# Mutating a minibinder against a Bacillota nucleotidyltransferase domain

The target is a nucleotidyltransferase domain-containing protein from Bacillota.

Target sequence: MSVTRFVNRERVIELLRQCARQLVASIPDTRVYLFGSYATGRPTPRSDADVAVVIRGPLPSSPAYPAEVERLARDIFLQAPVPVDLFVFTEAEFREGAQTGKGVAGVAARHGIPL

Starting binder sequence: QLPPVDVEVYLFYERNYKRMSRRARRRAIRIMRKGKEAYMKAGLALKRVIKENGSLEEFKRIRRKQKRYYTRLVLKELRKLLQ

Computed backbone of the complex, before any changes:
Amino acid sequence: MSVTRFVNRERVIELLRQCARQLVASIPDTRVYLFGSYATGRPTPRSDADVAVVIRGPLPSSPAYPAEVERLARDIFLQAPVPVDLFVFTEAEFREGAQTGKGVAGVAARHGIPL
Amino acid sequence: QLPPVDVEVYLFYERNYKRMSRRARRRAIRIMRKGKEAYMKAGLALKRVIKENGSLEEFKRIRRKQKRYYTRLVLKELRKLLQ
């Protein structure tokens, strides 16, 4: 059995969407984007999936809230078929990334696909 | 259900699981899950350092090194189940 069956891009994206739906069901004010090689179409068998979680709407005032979102997302995306690199942004950070194209937020905002 | 940190771990398990008892297979899955979790936590920690001063490309370079490290550790533990 070839390694291609293990890292089928379409199958990985399908399972990542299941993880994203679980996260959004738990925290409805989040939106999830896939970026990196799985989004651009050329993942290798060793590729991790790159996932941006954008916290939208009025935020709780707690400075711990983004870390709480990150922890829940980590636990959910641990279920994914490949390792996931998670990047949590506020909507302001993501919007700034879209405007500048700089940094991880820039890549995710400009080249990411919604999950 | 199989949570490999890397394709190399997946291939090792697929080649060897028939030589494992049911208990050893459960331990193998636990080892792989813990390794993947540790690897993902390391990525979150790295992101905090890189987000302020680095690029996605620098992040990816270091993550590849971390993946090799965690892959080696997981394989070492899995080999013990075949002894």

Nothing here is measured in a laboratory: the structures are predicted, and each effect is judged by how a model scores the interface.

The 83-residue binder engages the target with three helices. Helix 1 lies against the target's Val3, Phe6 and Pro45. Helix 2 follows the target helix bearing Glu70, Arg74 and Leu78 and reaches the neighbouring strand. Helix 3 covers the target's Phe35 and Phe87 and offers positive charges to its Asp48, Asp50 and Asp85. Each variant is built on the running best and compared with it, beginning with this design. Mutations always refer to the binder.

Variant 1. With Lys36Met, Lys47Ile, Arg48Glu and Lys51Tyr, predicted affinity decreases. In helix 2, Met36 cannot keep lysine's hydrogen bonds to the backbone of target Leu78 and Ala80, and positions 47 and 48 both lose salt bridges to target Glu70. The pose shifts, and Tyr51's new contacts with target Val88, Phe89 and Glu93 apparently do not compensate.

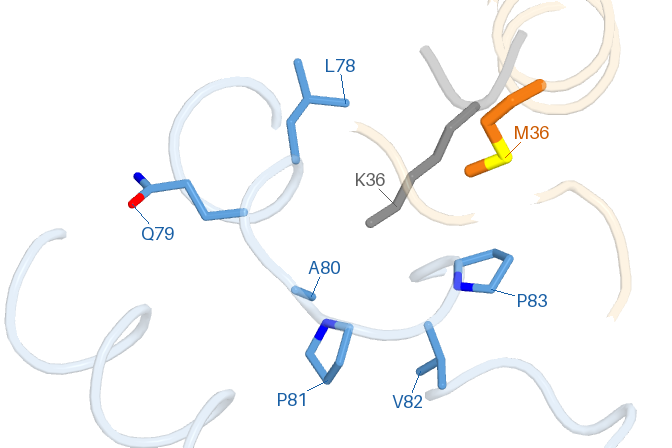
Lys36Met beside target Leu78, Ala80 and Pro83, with the old side chain gray, the new one orange and target residues blue. The close-ups each come from a single predicted structure, whose polar contacts are dashed; some don't hold up in repeat predictions, and the text doesn't count them.

Variant 2. Glu8Lys, Tyr10Ile, Phe59Lys and Arg63Gln have a strongly negative predicted effect. The model cannot place this binder reliably, so only the former contacts offer clues: Tyr10 rested on target Phe6, Phe59 on target Asp85 and Phe87, and Arg63 paired with Asp85. Removing two rings and a salt bridge together may be too much.

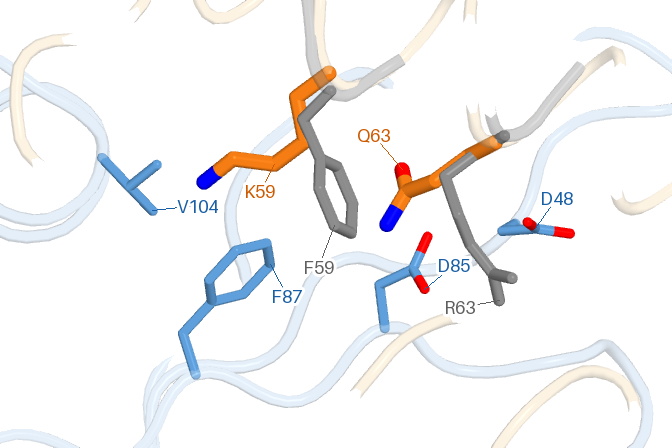
Phe59Lys and Arg63Gln, laid onto the earlier pose, near target Asp85 and Phe87.

Variant 3. Lys36Met, Glu37Ile, Leu44Tyr and Lys47Arg leave predicted affinity essentially unchanged. Position 36 again loses its hydrogen bonds, and Tyr44 keeps only Arg74 among leucine's target partners. However, Ile37 removes an acid near target Asp75, while Arg47 retains the bridge to target Glu70 and bonds to the Leu86 backbone. Gains and losses may cancel, and the starting design stays.

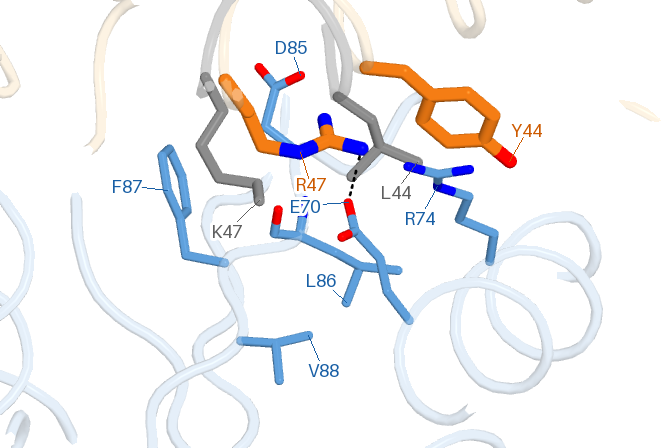
Lys47Arg and Leu44Tyr with target Glu70, Arg74, Leu86 and Phe87.

Variant 4. For Glu8Asp and Leu56Met, the predicted effect is neutral. Asp8 gains a salt bridge to target Arg46. In helix 3, Met56 stays on the target's hydrophobic patch, trading Val107 for Phe87. The extra charge pair brings no evident benefit, and neither mutation is kept.

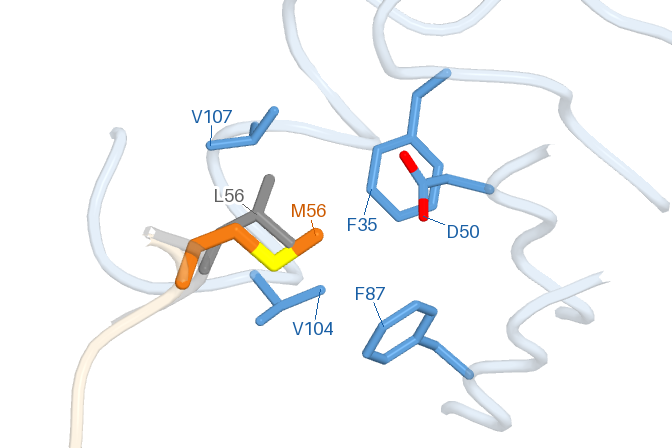
Leu56Met among target Phe35, Phe87, Val104 and Val107.

Variant 5. Predicted affinity falls sharply with Glu8Met, Lys47Arg, Phe59Ser and Lys67Arg. Arg67 preserves lysine's bonds to target Arg46 and Asp48, and Arg47, tolerated in variant 3, now pairs with target Asp85. The likeliest cause is Ser59, which is too small to replace the ring against target Asp85 and Phe87.

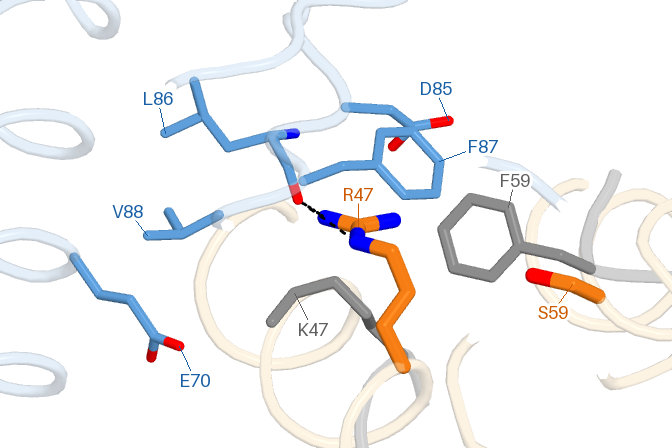
Lys47Arg and Phe59Ser near target Glu70, Asp85 and Phe87.

Variant 6. The combination of Pro4Lys, Lys36Met, Tyr39Leu and Phe59Tyr is far inferior by the score. The pose moves, and Lys4 takes over the target backbone bonds that Lys36 made. Tyr59 keeps its packing and adds a hydrogen bond to target Asp85. Leu39, though, loses tyrosine's hydrogen bond to target Asp48 and its contact with Pro83, which may be the costlier change.

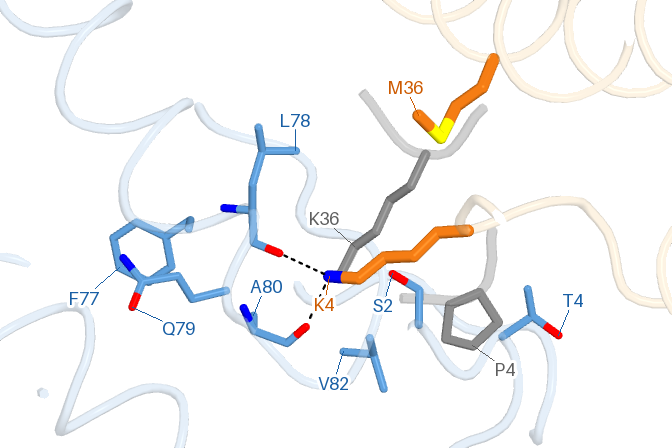
Pro4Lys and Lys36Met around target Leu78, Ala80 and Val82.

Variant 7. Asp6Glu, Glu8Ser, Phe59Val and Lys67Asn greatly decrease predicted affinity. No dependable binding arrangement emerges. Asp6 and Lys67 had both held target Arg46, and Lys67 also paired with target Asp48. Short, neutral asparagine cannot make that salt bridge, and valine lacks the reach of Phe59, although the causes cannot be separated.

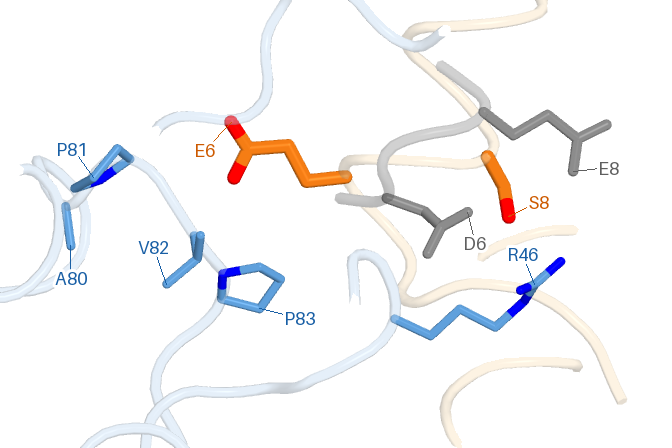
Asp6Glu and Glu8Ser near target Arg46 and Pro83.

Variant 8. With Asp6Lys and Lys60Val, the predicted effect is strongly negative. The binder's position is again uncertain. Both mutations remove a salt bridge partner, for target Arg46 and Asp50 respectively, and a lysine at position 6 could repel the arginine.

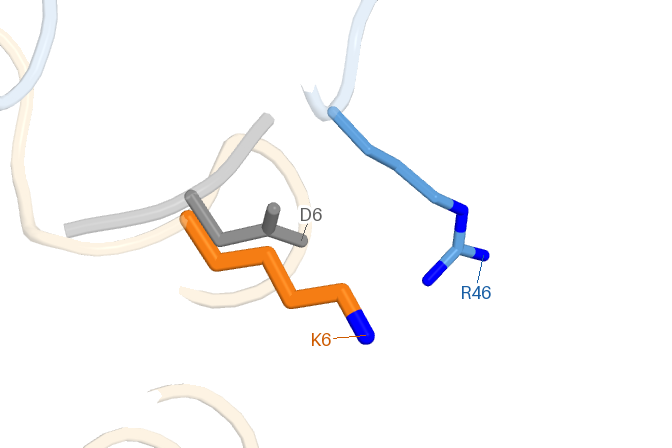
Asp6Lys beside target Arg46.

Variant 9. Pro4Met and Val5Leu, in the N-terminal loop, make no appreciable difference to the score. Met4 reaches target Val7, while Leu5 only grazes target Pro83, as valine did. This edge seems tolerant of such hydrophobic swaps, and the running best stands.

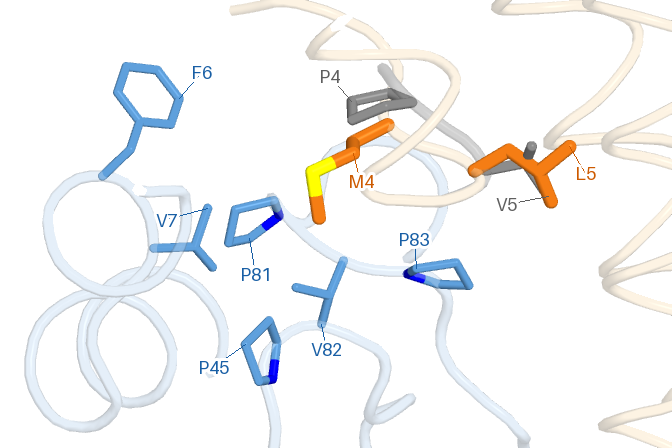
Pro4Met and Val5Leu near target Val7 and Pro83.

Variant 10. Val5Phe with Lys60Gln brings a large decrease in predicted affinity. Phe5 remains marginal to the interface, whereas neutral Gln60 gives up the salt bridge to target Asp50. Together with variant 8, this suggests that the charge matters, though neither variant tests it alone.

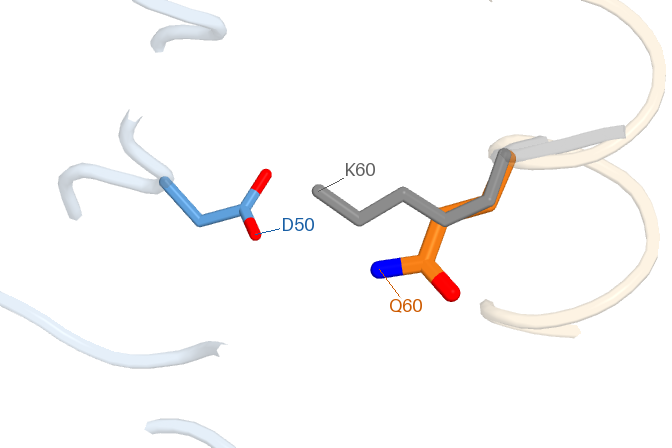
Lys60Gln beside target Asp50.

Variant 11. The pair Gly43Arg and Leu44Lys is much inferior by the score. The model finds no trustworthy placement. Gly43 sat just at the edge of target Asp85, perhaps leaving little room for a side chain. Leu44 lay against target Glu70, Arg74 and Leu86, where lysine would bring a positive charge close to the arginine.

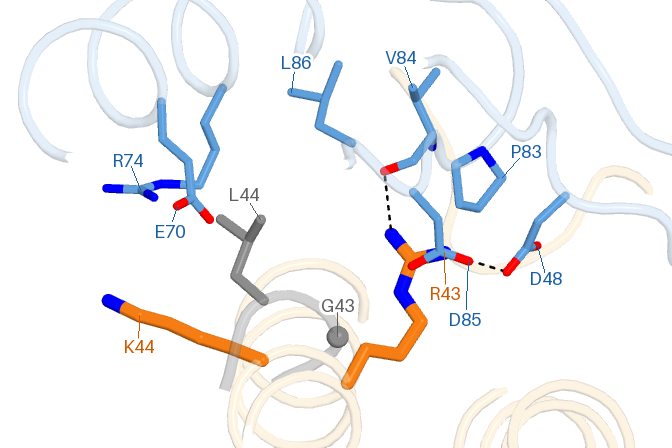
Gly43Arg and Leu44Lys near target Glu70, Arg74 and Asp85.

Variant 12. With Glu37Arg and Leu44Ser, predicted affinity increases. Arg37 turns a like-charge encounter with target Asp75 into a salt bridge while still touching Leu78. Ser44 replaces leucine's packing with hydrogen bonds to target Glu70 and Arg74, so a small hydroxyl appears to suit this charged pair. Either mutation could drive the gain, and both enter the new running best.

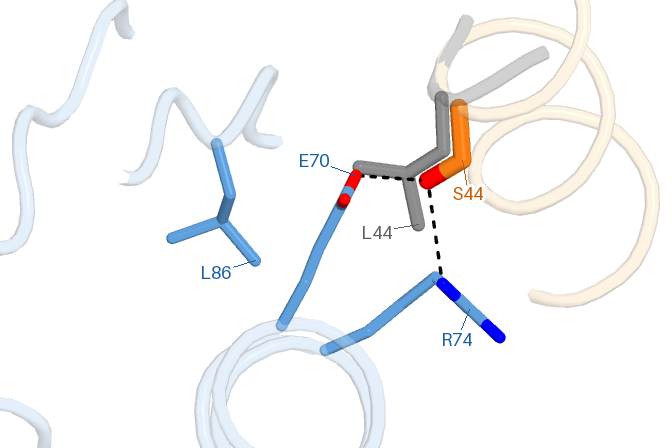
Leu44Ser with target Glu70, Arg74 and Leu86.

Variant 13. Lys36Met, Tyr39His, Ser44Asp and Arg63Asn have a large negative predicted effect. Met36 sheds its backbone bonds, and His39 loses hold of target Asp48 and Pro83. Asp44 pairs with target Arg74 but also sits near the like-charged Glu70. Asn63 reduces the salt bridge with target Asp85 to a hydrogen bond. These costs probably add up.

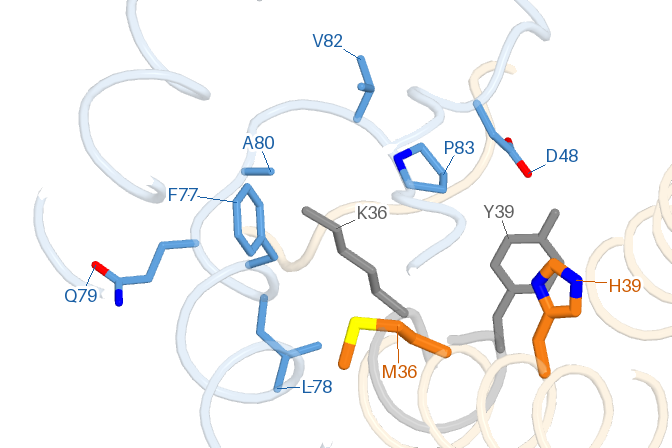
Lys36Met and Tyr39His near target Asp48, Leu78 and Pro83.

Variant 14. For Pro4Phe, Lys47Ser, Asn53Tyr and Leu56Tyr, the predicted effect is positive. Phe4 extends its packing from target Phe6 to Val82 and Pro83. Tyr56 lies on target Phe35 and Val107 and hydrogen-bonds to Asp50, matching a partly oily, partly acidic surface. Ser47 gives up the bridge to target Glu70 but keeps a bond to the Leu86 backbone, and binder Lys51 now reaches target Val88 and Phe89. Tyr53 makes no lasting contact. Individual contributions are unresolved, and all four join the running best.

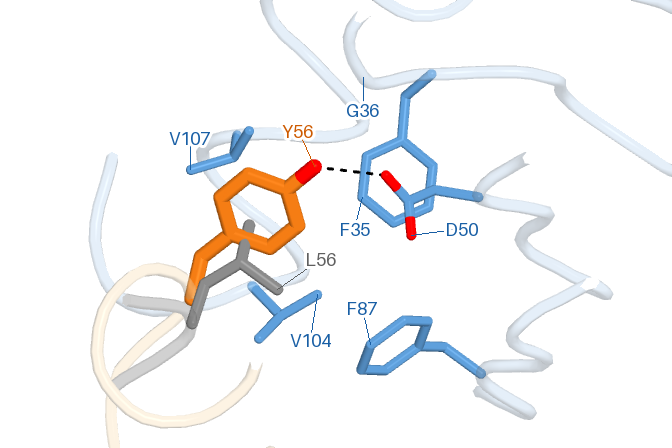
Leu56Tyr among target Phe35, Asp50 and Val107.

Variant 15. Val5Phe, Glu14Arg, Lys36Arg and Met40Gln decrease predicted affinity. Arg14 loses contact with target Met1, and Arg36 keeps the backbone bond to target Leu78 but not Ala80. Met40 had nestled among target Arg74, Phe77, Leu78 and Val84, whereas polar Gln40 touches only Leu78. Thinner hydrophobic packing is a plausible cause.

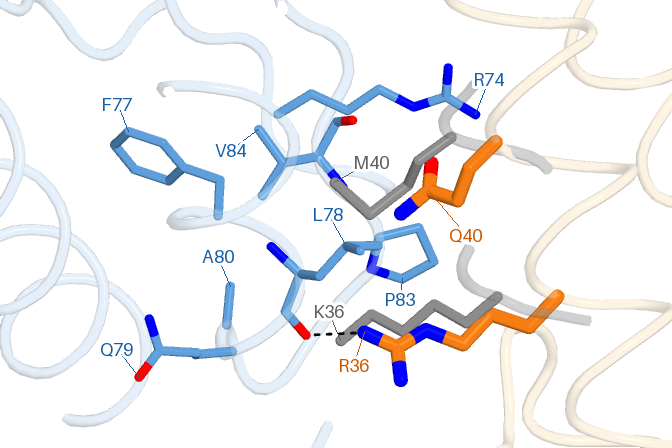
Met40Gln and Lys36Arg near target Phe77, Leu78, Ala80 and Val84.

Variant 16. With Arg37Met, Tyr39His, Gly43Arg and Ser44Arg, the design is far inferior by the score. Met37 and His39 drop their target contacts, and Arg44 faces the like charge of target Arg74. Arg43 does pair with target Asp48 and Asp85, but the pose shifts, suggesting that its bulk displaces the binder.

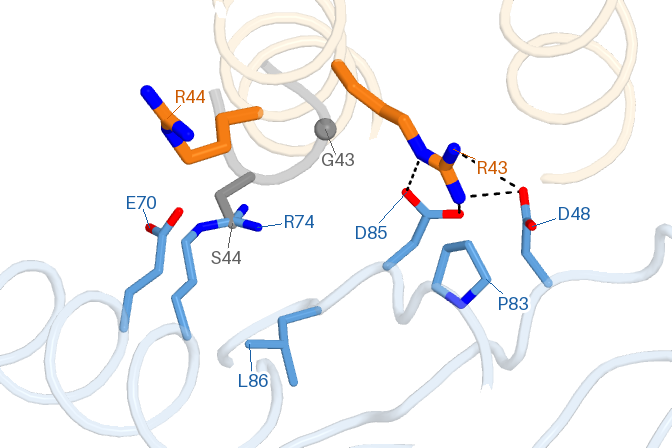
Ser44Arg and Gly43Arg near target Asp48, Arg74 and Asp85.

The overall best is variant 14, which carries Pro4Phe, Glu37Arg, Leu44Ser, Lys47Ser, Asn53Tyr and Leu56Tyr. It is far superior to the start by the score, and its interface is predicted with confidence.

Final binder sequence: QLPFVDVEVYLFYERNYKRMSRRARRRAIRIMRKGKRAYMKAGSALSRVIKEYGSYEEFKRIRRKQKRYYTRLVLKELRKLLQ

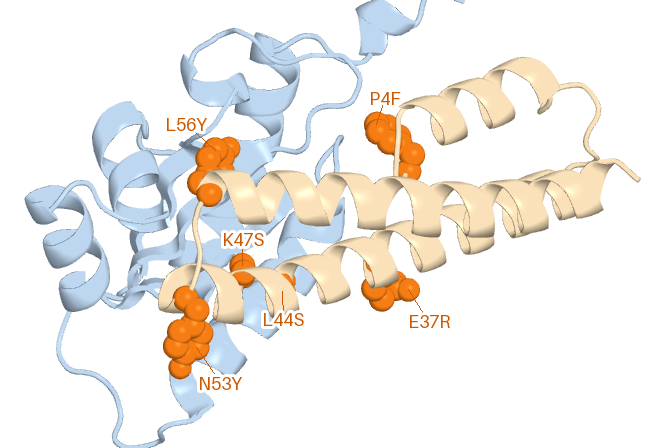
The final complex, with the target pale blue, the binder pale orange and side chains that differ from the start as orange spheres.

What this target wants must be inferred from mutations made in groups. The predictions favor hydrophobic packing from binder Met40 against target Phe77 and Leu78, Phe59 against target Phe87, and Phe4 against target Phe6, Val82 and Pro83. Where hydrophobic surface borders an acid, they favor tyrosine, at binder position 39 for target Asp48 and position 56 for Asp50.

They also favor complementary charges: binder Asp6 for target Arg46, Arg48 for Glu70, Arg63 for Asp85 and Lys67 for Asp48, with Lys36 bonding to the target backbone. Binder Arg37 and Lys60 look worth keeping, although their salt bridges do not persist in the final model. Between target Glu70 and Arg74, small, neutral Ser44 is preferred.

The changes to avoid, according to the predictions, are a charge at binder position 44, arginine in place of Gly43, loss of the aromatic ring at 59 or the tyrosine at 39, and removal of the positive charges that helix 3 presents to the target's aspartates.